# A minibinder against a Telluria group inclusion body protein

The target was an inclusion body protein from the Telluria group, possibly a single domain of it.

Target sequence: MSSQSPAPRVKLIVRFDVNQLSSLLHYKLERERPPHGRGDEPDPEPRDGAYADSLHFNPGERLSLELVAYGDNNVLRVDVTDACFVTKPKVMVRSAQFSTRFSPPSMFGTGRAIQPLALDFSGATEPYGTDRSKTVLRWNDTLDIVDTGIWEVSFVLTVAIVRGDDILPELRVFSFDPESEVGGPSTIKVV

Starting binder: HFFFFFSSTDEDIARLERIAQRAYPDLERQRRRRGGDGSDDDDDSRRLLARLYQWILELARAR

Computed backbone of the complex, before any changes:
Amino acid sequence: MSSQSPAPRVKLIVRFDVNQLSSLLHYKLERERPPHGRGDEPDPEPRDGAYADSLHFNPGERLSLELVAYGDNNVLRVDVTDACFVTKPKVMVRSAQFSTRFSPPSMFGTGRAIQPLALDFSGATEPYGTDRSKTVLRWNDTLDIVDTGIWEVSFVLTVAIVRGDDILPELRVFSFDPESEVGGPSTIKVV
Amino acid sequence: HFFFFFSSTDEDIARLERIAQRAYPDLERQRRRRGGDGSDDDDDSRRLLARLYQWILELARAR
């Protein structure tokens, strides 16, 4: 038995309906090991509805992805043709004394604002209830969370929806735009 | 021989341009199905397209 633990994992679960008019994705983060009520978490964030307004990662976490697409019974499959994160750095630290720090270009350590995902997904479309379908796609890769900072973060998902009645796939683009912070517990100090 | 390479910024711009080309037909299809009356769903798609173009502009300025 290895004495070393694997990197902690965080899963981003993204949900949409292939027929929705909006381009907005729904999402949540799940962790394999939910924290018990330790007091090192800063403020609770009140949230309404299905949207999370921020993504919070810890350095050293590995990010995995699952997509859940609902549809009608004529959907044969959903293919991902592009998926990427877009990050815009924000000022991270305000010290009353002397320092202003800017976030690096991304949390992924690449020095780039765009982090594409390798198009390597597993899953299939299955019946769901009476006349609906559900497609669960698991991304076969991960991203390492390696930098600390605050970014304006978008996830942009491009899919081809293959339907039995159509000669050509329907192409759709979806997104969400949370703010993200990576680091240990943040005591946000107003300066 | 000719070495041809793109900077990472040019690659990122090209990716966003491809995504924007896909997002525009999707917006027009949604408008026709809804009658194009400015619903909140229609606004989300328009905002996404505008955001894609804004990102392209910002990256181009950084070149």

All structures and binding effects here were predicted by a model, and none was measured in an experiment.

## The binder's first helix and nearby positions

We began with p.Ala23Phe and p.Arg33Ser, a variant predicted to lose much of its affinity. The binder's Ala23 had rested against the target's Val173, while its Arg33 only grazed the target. Afterwards, the model could not place the binder reliably. A phenyl ring may have been too large for the alanine's space, though the pairing left that unproven.

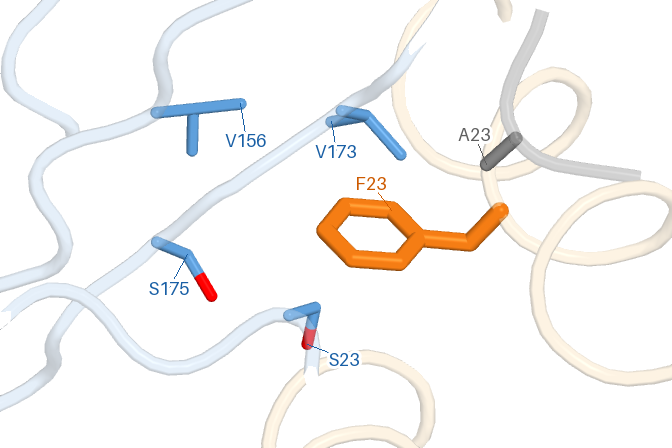
The p.Ala23Phe site, with the old side chain in gray, the new one in orange, and target residues Ser23, Val156, Val173 and Ser175 in blue. Here and below, any dashes link polar atoms that lie close in one sampled model; the text follows the consensus of the predictions, so the two can differ.

Next, p.Glu11Val was scored by the model as strongly affinity-lowering. The binder's Glu11 had formed a salt bridge with the target's Arg112, and with valine no dependable complex emerged. Valine has no charge and is less comfortable in a helix, and either could have mattered.

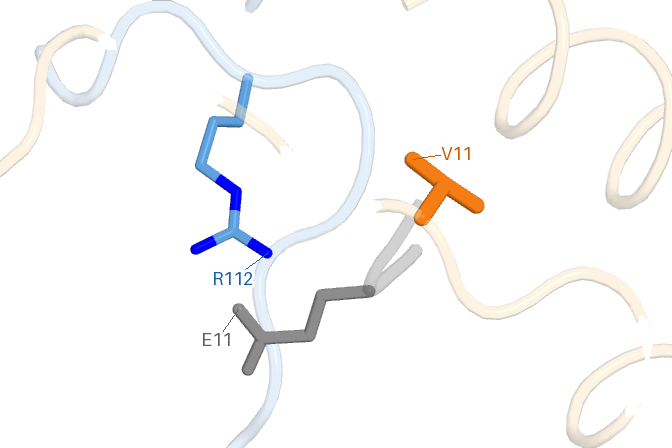
The p.Glu11Val variant laid onto the earlier pose, beside target Arg112.

With p.Arg15Leu and p.Leu48Val, predicted binding moved downward. Binder Leu15 still touched target Asp82 and Cys84, but lacked the arginine's salt bridge to Asp82 and its reach to Pro116. The shorter binder Val48 hardly met the strand around target Val173, where leucine had rested. Binder Arg18 and Arg22 took up pairing with Asp82, but the Glu11 bridge to target Arg112 disappeared. Either edit could have caused the loss.

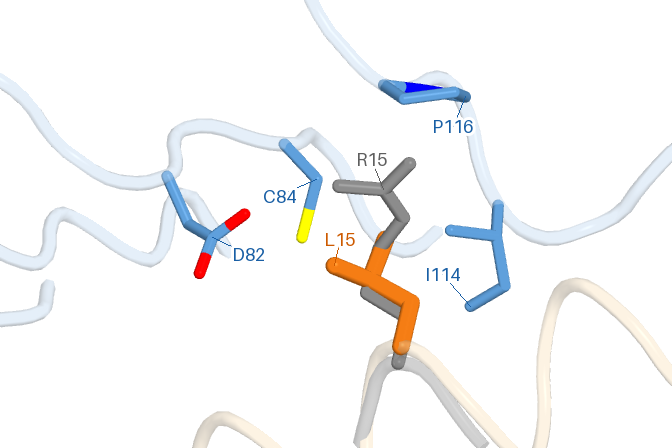
The p.Arg15Leu site with target Asp82, Cys84, Ile114 and Pro116.

The computed outcome of p.Ser8Gln with p.Asp12Tyr was a large loss. Both binder positions had touched target Arg112, with Asp12 forming a salt bridge and also lying against target Ile114. The variant had no trustworthy pose. Removing an acid beside Arg112 was again a plausible cause, although neither edit was tested alone.

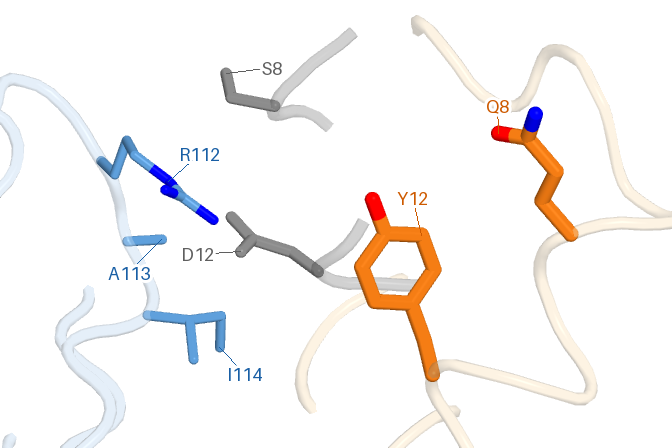
The p.Asp12Tyr and p.Ser8Gln variant laid onto the earlier pose, near target Arg112, Ala113 and Ile114.

## Around the target's Ala113, Arg172 and Leu21

For p.Leu59Tyr, the prediction was a probable impairment. The binder's leucine had only brushed target Ala113. Tyrosine reached target Val86, Ala113 and Ile114 and hydrogen-bonded to the backbone of Thr87. Meanwhile, binder Ser8 and Glu11 lost their hold on target Arg112, so the new contacts may have come at the expense of more useful ones.

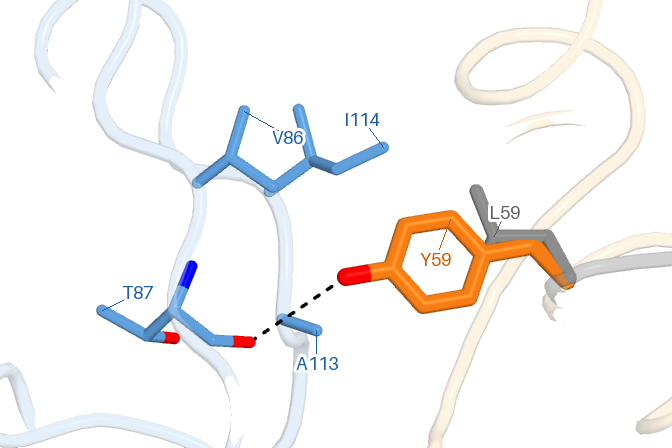
The p.Leu59Tyr site with target Val86, Thr87, Ala113 and Ile114.

The p.Asp41Ala variant was expected to keep the affinity of the working design, still our starting sequence. The binder's alanine lay against target Leu21 and Ser22 just as aspartate had, suggesting that the charge added little. The edit was not carried forward.

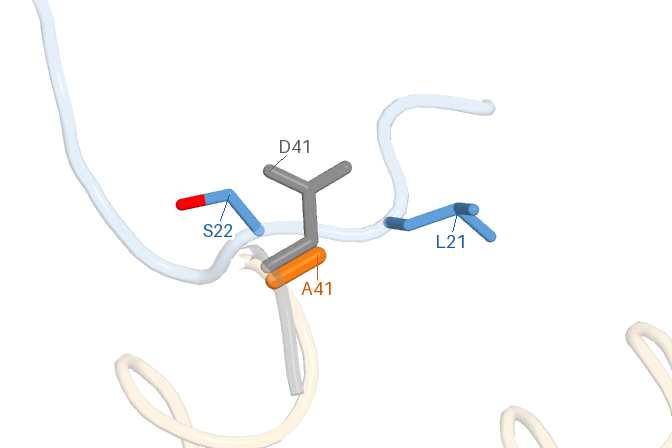
The p.Asp41Ala site with target Leu21 and Ser22.

The model classed p.Asp26Gly as affinity-preserving. Binder Asp26 had formed a salt bridge with target Arg172, but also sat near the negative charge of target Glu170. Glycine gave up both and merely skimmed target Leu171. The attraction and repulsion may have roughly cancelled. Aspartate stayed.

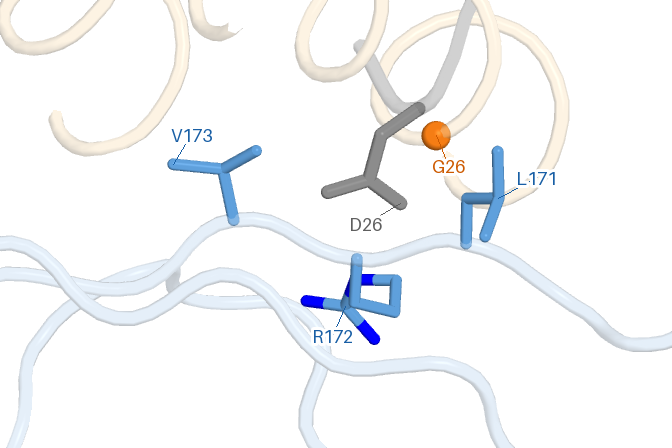
The p.Asp26Gly site with target Leu171, Arg172 and Val173.

After p.Ser45Asn, modelled binding moved upward. The binder's serine had scarcely reached the target loop from Leu21 to Ser23. Asparagine lay against that loop's Ser22 and hydrogen-bonded to the backbone of Leu21 and Ser23, as well as to the Ser23 side chain. Its longer amide, both a donor and an acceptor, apparently suited this exposed backbone. Elsewhere, binder Asp26 gained a hydrogen bond to the backbone of target Val173, while binder Ile19 slipped off that valine. This became the working design.

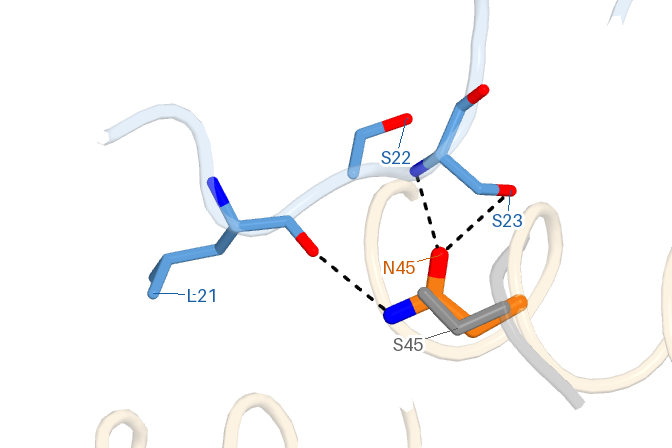
The p.Ser45Asn site with target Leu21, Ser22 and Ser23.

## Around the target's Val173, Lys88 and Asp82

The predicted result of p.Ala23Gln was a large loss of engagement. With glutamine replacing the binder's small methyl group against target Val173, the model found no convincing arrangement. Polar glutamine and nonpolar phenylalanine had now both appeared in large losses here, pointing to size as the likely problem.

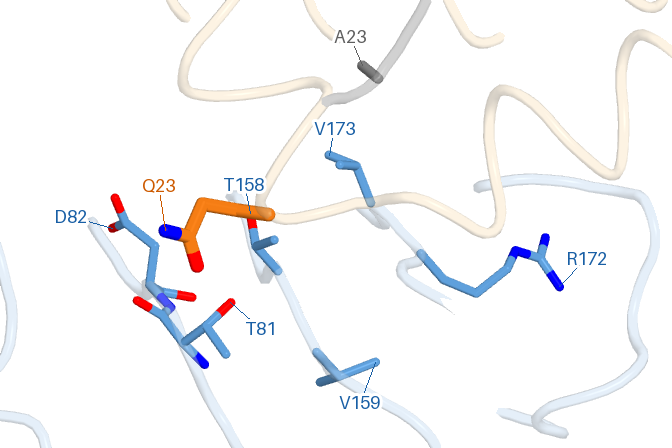
The p.Ala23Gln variant laid onto the earlier pose, near target Asp82, Thr158, Arg172 and Val173.

Together, p.Asp41Val and p.Leu48Phe were modelled as a probable wash. Binder Val41 kept the contacts with target Leu21 and Ser22, and binder Phe48 spread from target Val173 onto Ser23 and Ser175. However, binder Asp44 lost its hydrogen bond to target Ser22, and binder Ile19 left target Asp82. Gains and losses may have balanced, and neither edit was kept.

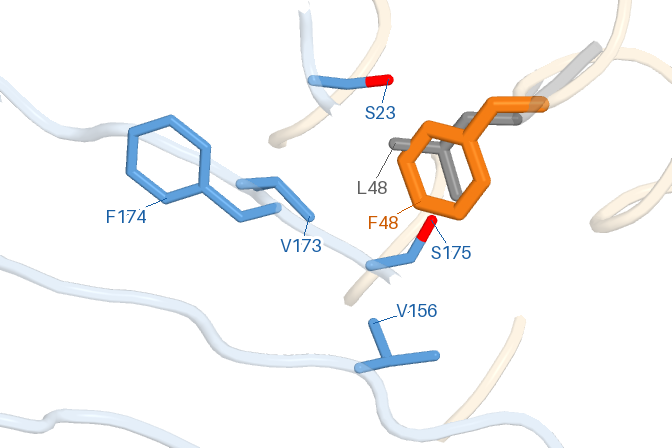
The p.Leu48Phe site with target Ser23, Val156, Val173, Phe174 and Ser175.

The p.Glu58Trp variant was predicted to lose affinity. The binder traded a salt bridge with target Lys88 for ring contacts with Lys88, Pro89 and Ala113. Its neighbouring Trp55 also left target Val156 and met Thr87 and Lys88. The bulky newcomer may have drawn Trp55 out of a better seat.

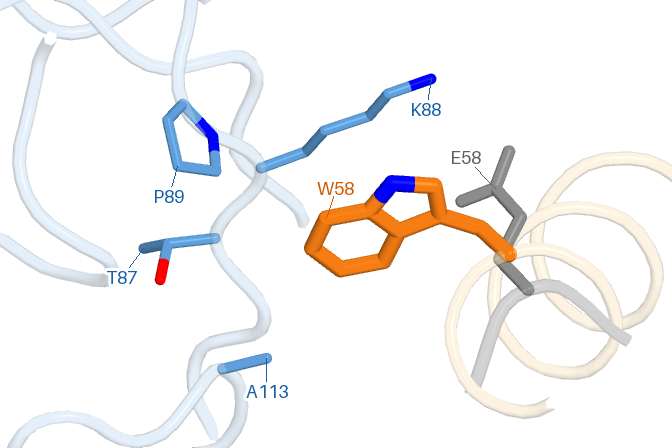
The p.Glu58Trp site with target Thr87, Lys88, Pro89 and Ala113.

The pair p.Arg15Ser and p.Glu58Gln came out as strongly affinity-lowering in the prediction. It removed the charges that binder Arg15 offered to target Asp82 and binder Glu58 to target Lys88, and the binder's placement became uncertain. Serine was also too short to cover target Cys84 and Pro116 as arginine had. The design did not separate these effects.

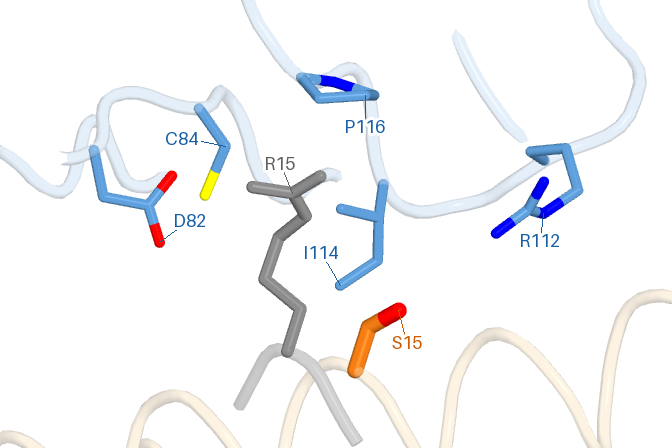
The p.Arg15Ser site with target Asp82, Cys84, Arg112, Ile114 and Pro116.

## Along the binder's second helix

With p.Asp41Gly, computed binding moved downward. The binder's glycine made only faint contact with target Leu21 and Ser22, where aspartate, alanine and valine had all rested. The position seemed to need at least a small side chain, whether for contact or to steady the helix.

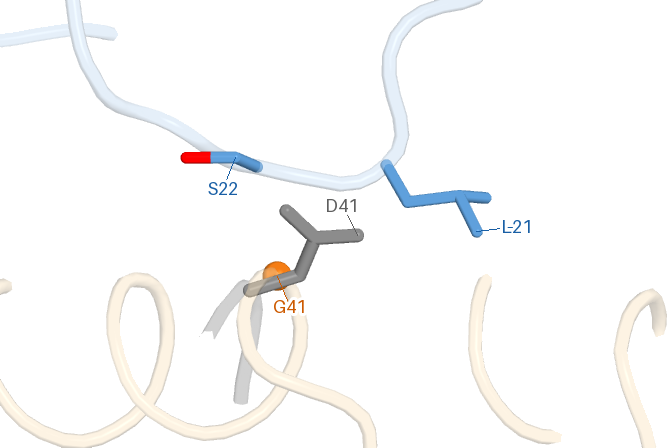
The p.Asp41Gly site with target Leu21 and Ser22.

The modelled outcome of p.Leu59Trp was a loss. Like tyrosine, the binder's tryptophan extended to target Val86, Ala113 and Ile114, where leucine had made little contact. This time no other contacts were seen to break, so the contacts did not explain the result.

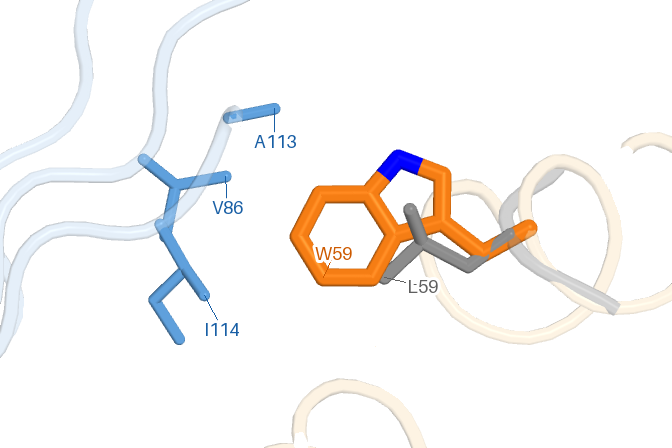
The p.Leu59Trp site with target Val86, Ala113 and Ile114.

For p.Ser8Tyr with p.Asp44Ser, the model indicated a probable impairment. Binder Tyr8 leaned on target Arg112, which serine only grazed in the working design. Binder Ser44 kept a hydrogen bond to target Ser22 but lost aspartate's contact with Leu24. These modest changes did not reveal which edit was responsible.

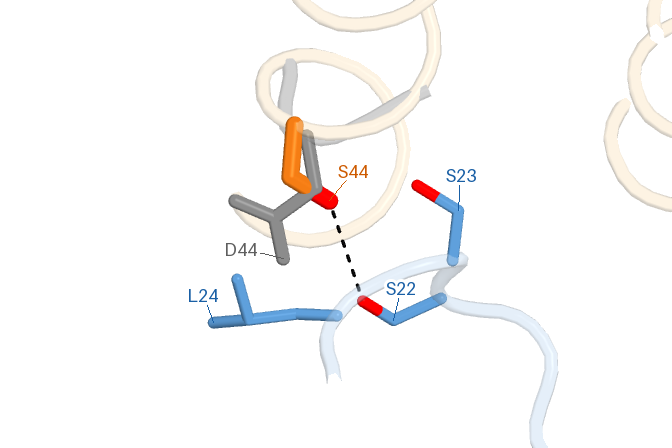
The p.Asp44Ser site with target Ser22, Ser23 and Leu24.

## Around the target's Thr158 and Lys88

The variant with p.Arg22Ile and p.Arg34Ser was predicted to gain affinity. Binder Arg22 had hovered at the target's strands, whereas isoleucine settled against Thr158, Leu171 and Val173, and binder Ile19 regained its contact with that valine. Binder Ser34 gave up arginine's hydrogen bond to the backbone of target Leu21. Beside it, binder Arg33 exchanged a salt bridge with target Glu170 for a hydrogen bond to the backbone of target Asn19.

A branched hydrocarbon on a largely nonpolar patch offered a plausible explanation, but neither edit was isolated. Both joined Asn45 in the working design.

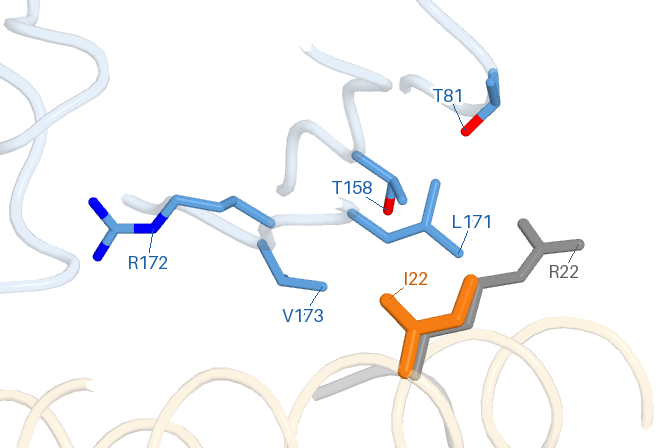
The p.Arg22Ile site with target Thr81, Thr158, Leu171, Arg172 and Val173.

The model rated p.Glu58Met as affinity-preserving. The binder's methionine lay along target Lys88 in place of the salt bridge, and binder Phe4 and Phe6 picked up contacts with target Pro89. The bridge therefore looked replaceable, perhaps because these nonpolar contacts compensated. The edit was not kept.

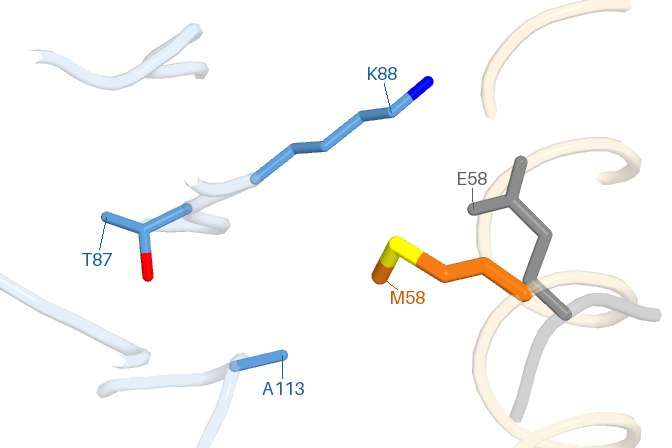
The p.Glu58Met site with target Thr87, Lys88 and Ala113.

When p.Arg46Asp accompanied p.Glu58Met, predicted binding moved neither up nor down. Binder position 46 had no lasting target contact with either charge, which probably explained its indifference. Binder Met58 again rested on target Lys88, with binder Phe4 and Phe6 reaching target Pro89. The working design was unchanged.

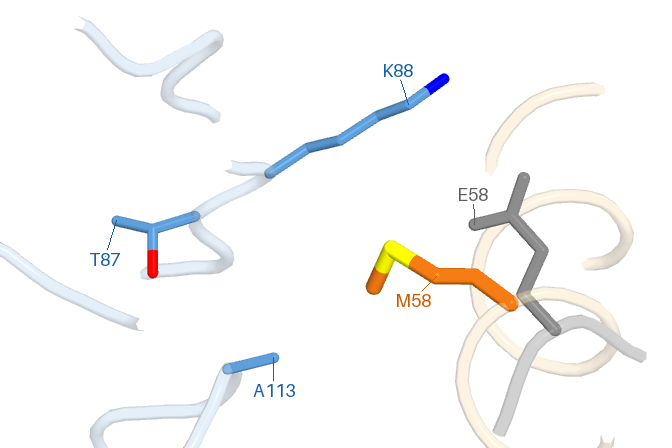
The p.Glu58Met site in the paired design, with target Thr87, Lys88 and Ala113.

## What the target wants from a binder

The best design carried p.Arg22Ile, p.Arg34Ser and p.Ser45Asn. It was predicted to bind far better than the start, with a confidently modelled interface.

Final binder: HFFFFFSSTDEDIARLERIAQIAYPDLERQRRRSGGDGSDDDDDNRRLLARLYQWILELARAR

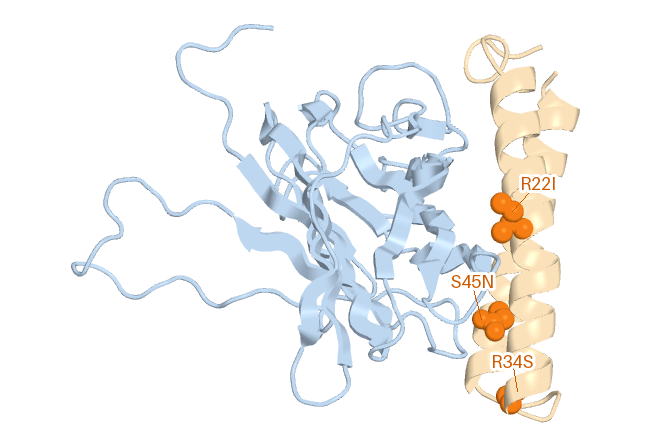
The whole final complex, with the target in pale blue, the binder in pale orange, and side chains that differ from the start as orange spheres.

The predictions favored a nonpolar centre over the target's strands. Binder Ile19, Ile22, Ala23 and Leu48 gathered around target Val173, and binder Trp55 covered target Val86, Ser154 and Val156. Position 23 appeared to need a small side chain, while the support for isoleucine at 22 came from a paired edit.

At the target's Leu21 to Ser23 loop, the predictions favored an amide at binder position 45 that could reach the backbone, and something larger than glycine at 41. They also favored keeping charged partners for target Arg112 and Asp82: binder Glu11 most clearly, and Asp12 and Arg15 on the evidence of paired edits. Binder Asp26 and Glu58 were more negotiable, accepting glycine and methionine respectively.

The changes to avoid, by these predictions, were bulk at binder position 23, glycine at 41, tryptophan at 58, large aromatics at 59, and removal of the acids facing the target's Arg112.